Tuning an antibody Fv against an LprI domain protein

The target is a lysozyme inhibitor LprI N-terminal domain-containing protein from Burkholderiaceae, possibly just one domain of it. Its site comprises helical surfaces and adjoining loops. Every structure and change in binding described here is a computer prediction, not a measurement.

Target sequence: MNEPRNHRVGRCLRLALIAAIAFGSVPAQAASFDCNRARLPDEKAICASRQLSELDVEMSVRFQMMMGLVAMGTRGDMGEEQQAWLSARKKCAANQTCLLAAYRQRIQTLKNEYAQLASRGPF

Starting design: VH: EVQLVESGGGLVQPGGSLRLSCAASGFTFSSYDMVWVRQAPGKGLEWVAFINDDGSLKYYADTMKGRFTISRDNSKNTLYLQMNSLRAEDTAVYYCTRGSSPVYPFDVWGQGTLVTVSS VL: DIQMTQSPSSLSASVGDRVTITCSASSSVRRVYWYQQKPGKSPKPWIYRTSNLQSGVPSRFSGSGSGTDFTLTISSLQPEDFATYYCQHGDFNTATFGQGTKVEIK

Numbering is sequential along each chain. Binder residues carry VH or VL, and all others are the target's. Initially, target M72 nestles among VH W47, VH F50 and both CDR3 loops. VH D33 pairs with target R75, while VL arginines meet the acidic D77, E80, E81 and E113. Each mutant is made from, and compared with, the baseline, meaning the best design so far.

The first mutant combines VH Y59R and VL R30M. The tyrosine hydrogen-bonds to the target's L69 backbone and rests against A71 and F123; the arginine forms salt bridges with E81 and E113. The result is a far poorer predicted binder, with no reliable placement. Losing either the aromatic packing or the charge pairing could be responsible.

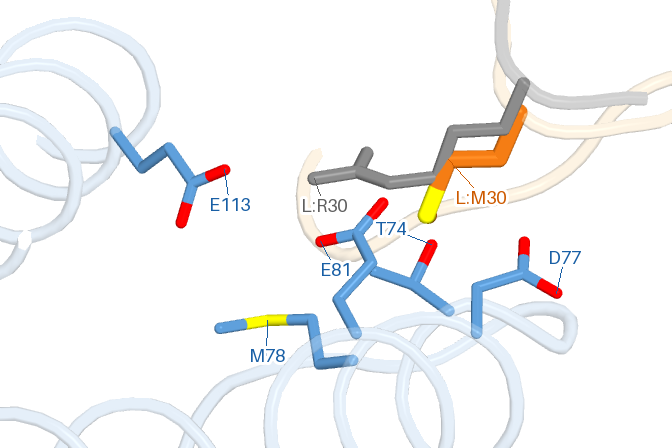
VL R30M, overlaid on the earlier pose near target D77, E81 and E113, with the old side chain gray, the new one orange and target residues blue. The close-ups each come from a single predicted structure, whose polar contacts are dashed; the text goes by what most predictions agree on, which may be fewer bonds.

VH P105T replaces a proline lying against target M72. Predicted binding is about the same, and the baseline stays. The threonine makes no lasting contact, but VH Y104 now meets M72 and G73, which may compensate.

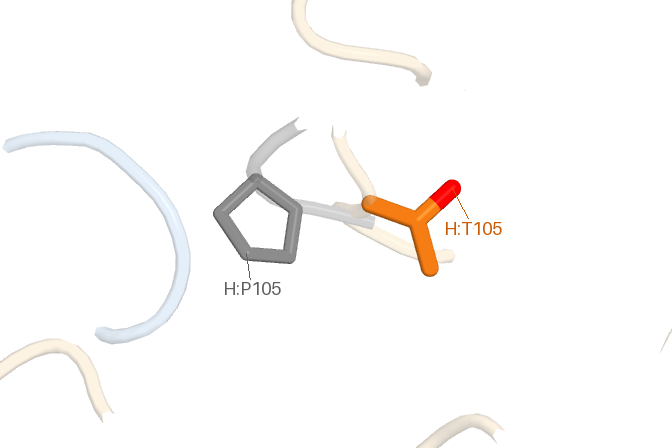
VH P105T, with the old binder overlaid on the new pose and no target residue near enough to draw.

VH P102Y changes a proline that touches target G76. This mutant is a better predicted binder and becomes the baseline. The tyrosine lies against R75 and G76, and backbone hydrogen bonds join it to G76 and VH S101 to R75. A closer fit of the loop probably helps.

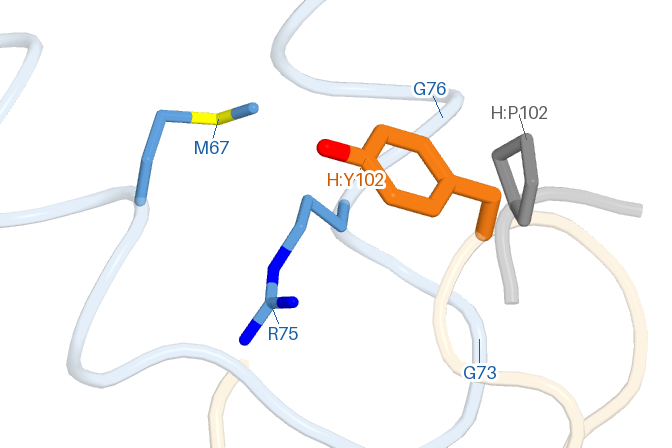
VH P102Y beside target G73, R75 and G76.

Next, VH L57F alters a leucine resting on target L69, and VL D91Y an aspartate that now only grazes A71, M72, T74 and Q116. Together they are predicted to diminish binding sharply, leaving no dependable pose. Either new ring might crowd the interface.

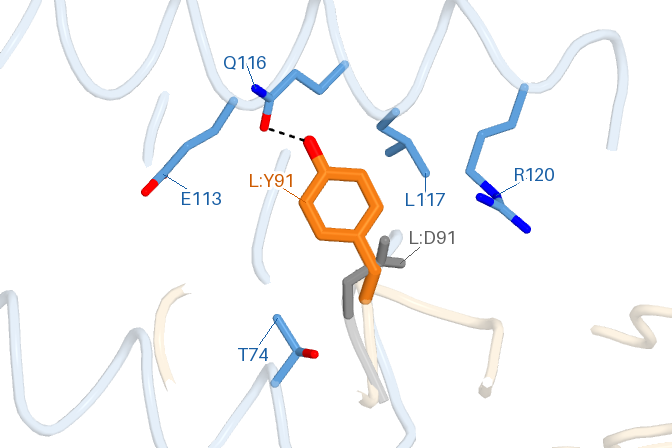
VL D91Y near target T74, Q116 and R120.

VH L57F, at the L69 contact, is then paired with VH S101K, where the serine's backbone bonds to that of target R75. By the model, this mutant is much less likely to bind, and its position is uncertain. Suspicion falls on the phenylalanine shared with the previous mutant, though it is not tested alone.

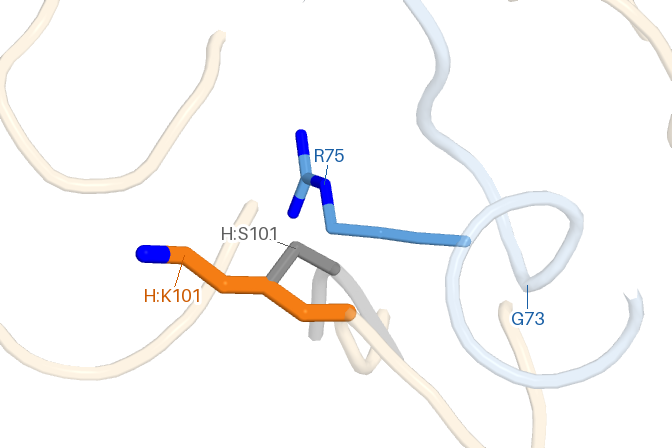
VH S101K near target G73 and R75.

VL G90N adds a side chain where glycine just brushes target M72 and T74. It makes a much poorer predicted binder. The asparagine touches M72 and hydrogen-bonds to its backbone, but VL F92 and VL N93 lose contacts with L117. Accommodating it may disturb the rest of the loop.

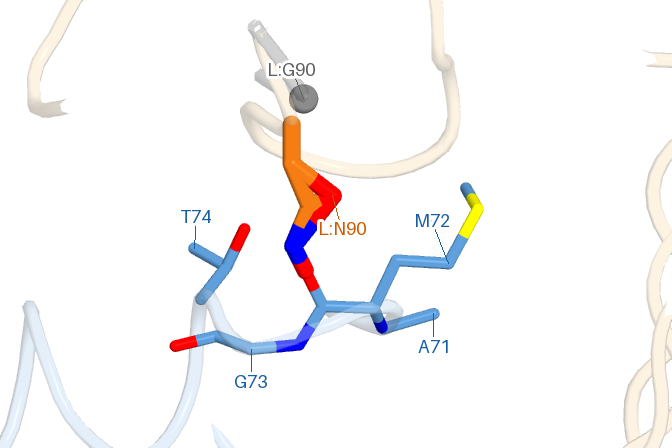
VL G90N beside target A71, M72, G73 and T74.

VL G90W changes the same glycine, alongside VL F92H, whose original ring lies among target M66, V70, M78, E113, Q116 and L117. The pair is predicted to diminish binding greatly. Tryptophan covers A71 through G73 and histidine bonds to E113, but the pose shifts, parting VH W47 from M72 and VH Y59 from A71. The added bulk may displace more valuable contacts than it makes.

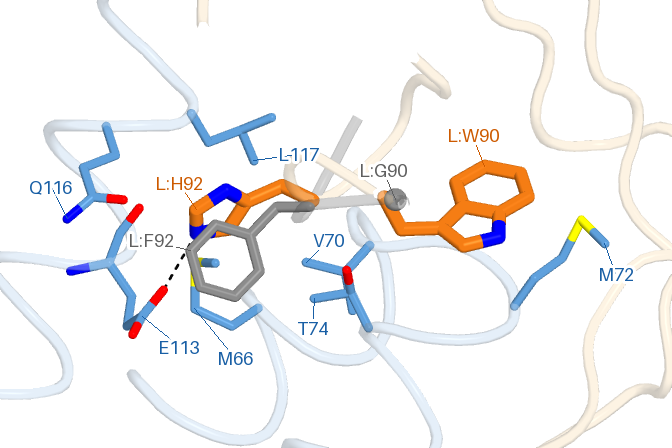
VL G90W and VL F92H among target V70, M72, T74 and E113.

VL G90Q and VL F92L replace that same lightly touching glycine and broadly packed phenylalanine. This mutant is more likely to bind, by the model, and both replacements join the baseline. Glutamine lies along target G73 and T74 and hydrogen-bonds to D77, while leucine keeps contact with V70, Q116 and L117. Glutamine may reach a partner that the shorter asparagine cannot, although its contribution is inseparable from the leucine's.

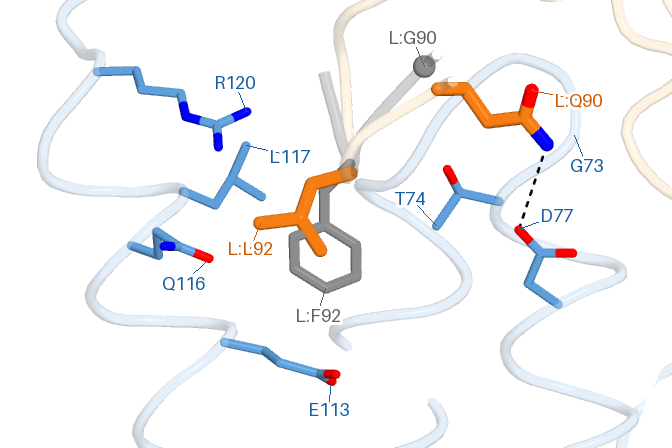
VL G90Q and VL F92L with target T74, D77, Q116 and L117.

VL R30S removes the arginine paired with target E81 and E113, while VL L92F restores the ring where leucine meets V70, Q116 and L117. A far poorer predicted binder results, without a trustworthy pose. Since phenylalanine works in earlier baselines, the lost charge is the likelier cause, though the ring could also conflict with VL Q90.

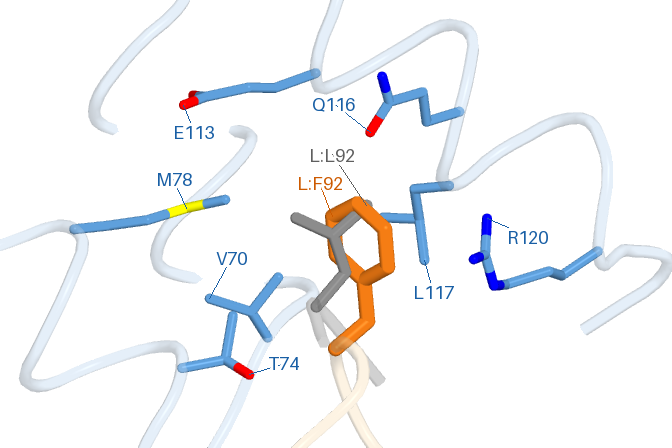
VL L92F near target V70, M78, Q116 and L117.

In the next mutant, VH F50Q replaces a ring against target A71 and M72, and VL T94N a threonine that skims M72 and R120. The model makes it far less likely to bind. Glutamine retains only M72, and asparagine hardly reaches R120. VH W47 loses M72, VH Y59 loses A71 and VL Q90 loses its D77 bond, suggesting that the ring may support a wider cluster.

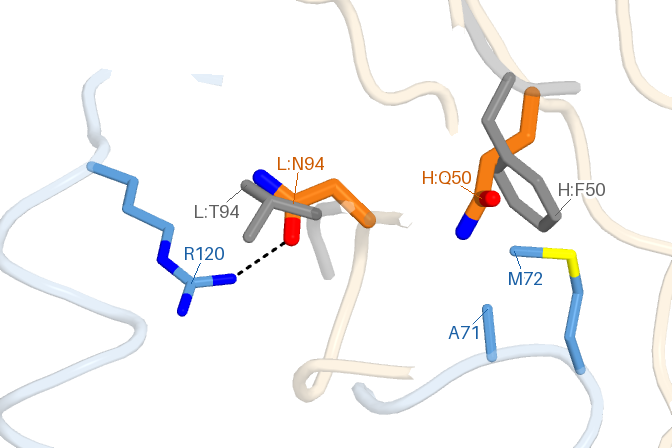
VH F50Q and VL T94N with target A71, M72 and R120.

VH S101A trims a serine that touches target R75 and shares a backbone hydrogen bond with G76. The mutant is about as likely to bind, by the model, and is not kept. Alanine still touches R75 and bonds to its backbone instead, so the hydroxyl seems dispensable.

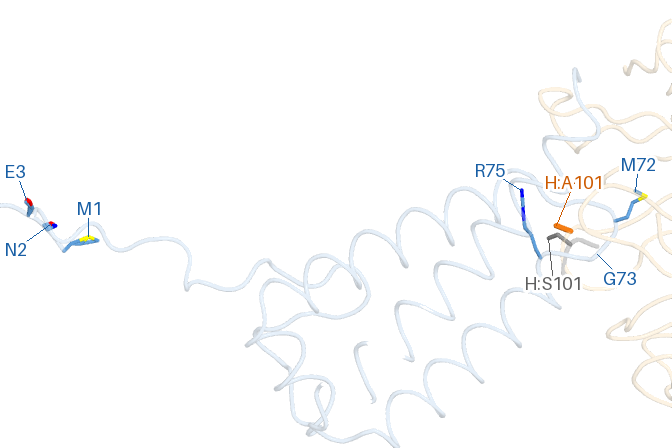
VH S101A near target M72, G73 and R75.

VL L92N puts a polar group where leucine contacts target V70, Q116 and L117. Predicted binding holds roughly steady, and leucine stays. Asparagine preserves the V70 contact and a backbone bond to A71, which may suffice without extensive hydrophobic packing.

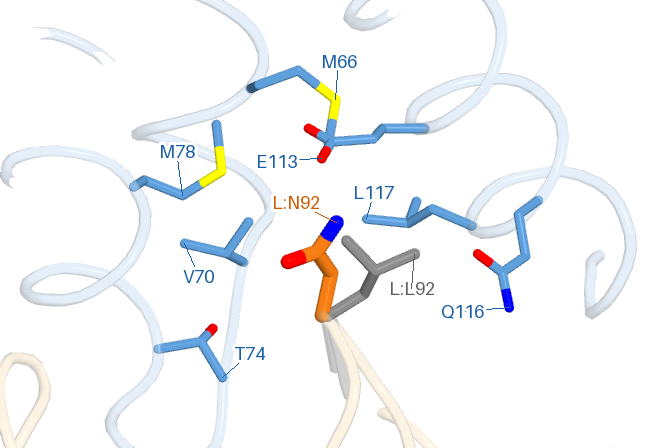
VL L92N near target V70, T74, Q116 and L117.

VH D53S, at a position with no stable contact, is combined with VH S101K, at the serine beside target R75 and G76. This is a comparable predicted binder, so the baseline stands. VH S53 remains unengaged, and the lysine only grazes M72 and R75. Its tolerance here adds to the suspicion of VH L57F, although the background differs.

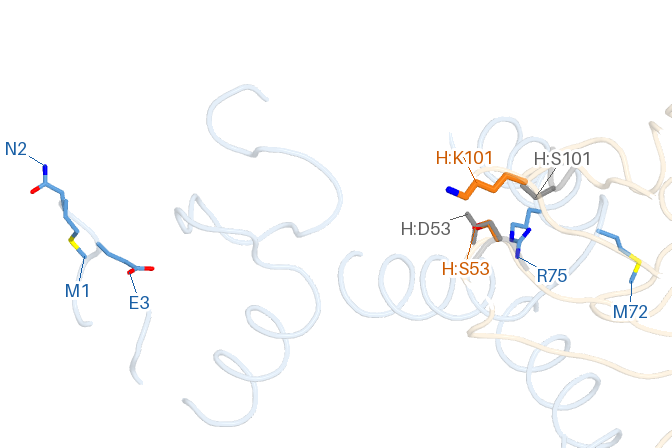
VH D53S and VH S101K with target E3, M72 and R75.

VL Q90K replaces the glutamine that lies on target G73 and T74 and bonds to D77. It is predicted to diminish binding severely, and no convincing pose emerges. Lysine might seem a natural partner for D77, but its charge may be costly to bury in this confined spot.

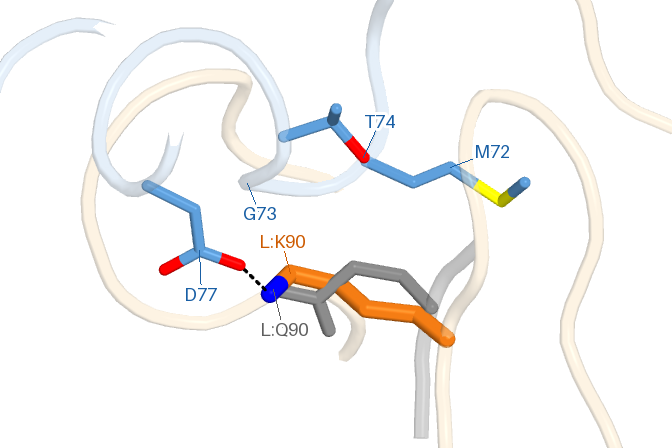
VL Q90K near target M72, G73, T74 and D77.

VH Y102P returns to proline where the tyrosine, in the current baseline, touches and hydrogen-bonds to target E3. Predicted binding scarcely changes, and tyrosine is retained. Proline only brushes G76. The tyrosine's earlier advantage may depend on G76 contacts that were already lost when the VL loop changed.

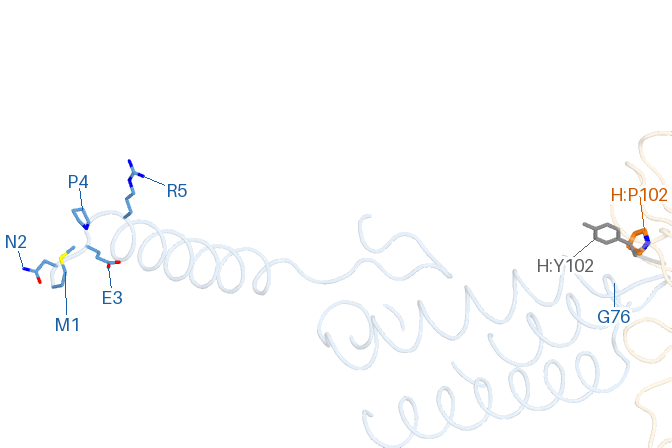
VH Y102P near target E3, P4 and G76.

VH S101D changes the serine against target R75 and G76, while VH Y104G removes a ring with no persistent contact. The pair is predicted to boost binding and is carried forward. Aspartate touches both target residues and forms a salt bridge with R75; glycine remains unengaged. Charge pairing is a plausible reason, but a more flexible loop could also contribute.

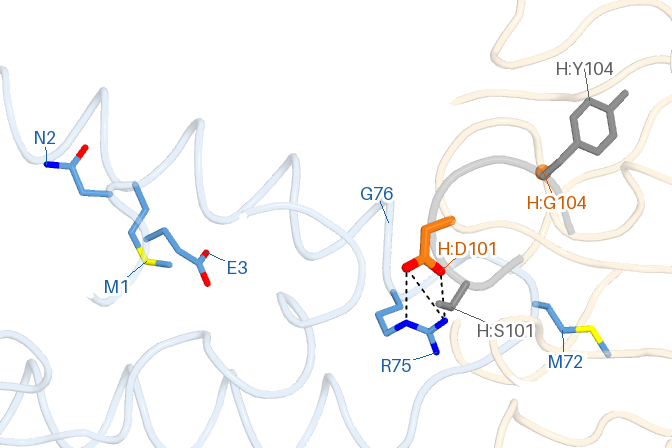
VH S101D and VH Y104G with target M72, R75 and G76.

This last mutant is the best overall and a far better predicted binder than the start. It carries VH S101D, VH P102Y, VH Y104G, VL G90Q and VL F92L, and its interface is modelled with confidence.

Final design: VH: EVQLVESGGGLVQPGGSLRLSCAASGFTFSSYDMVWVRQAPGKGLEWVAFINDDGSLKYYADTMKGRFTISRDNSKNTLYLQMNSLRAEDTAVYYCTRGSDYVGPFDVWGQGTLVTVSS VL: DIQMTQSPSSLSASVGDRVTITCSASSSVRRVYWYQQKPGKSPKPWIYRTSNLQSGVPSRFSGSGSGTDFTLTISSLQPEDFATYYCQHQDLNTATFGQGTKVEIK

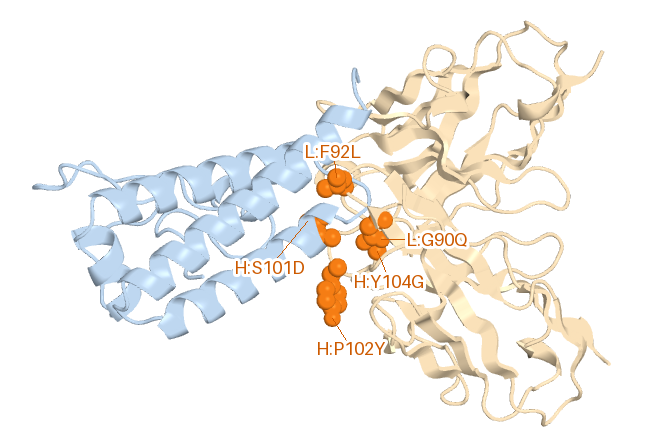
The final complex, with the target pale blue, the binder pale orange and side chains that differ from the start as orange spheres.

The predictions favor a hydrophobic, largely aromatic cradle for target L69, A71 and M72, built from VH W47, VH F50, VH L57 and VH Y59. Around it they favor complementary charges: VH D33 and VH D101 facing R75, VL D91 facing R120, and VL R30, VL R31 and VL R49 facing the acidic patch of D77, E80 and E81. Glutamine suits VL 90 when accompanied by leucine or asparagine at VL 92, while VH 101 and VH 102 are fairly forgiving.

They argue against asparagine or lysine at VL 90. Less certainly, because the evidence comes from paired replacements, they also discourage removing VL R30 or the cradle's rings, and adding aromatic bulk at VH 57, VL 90 or VL 91.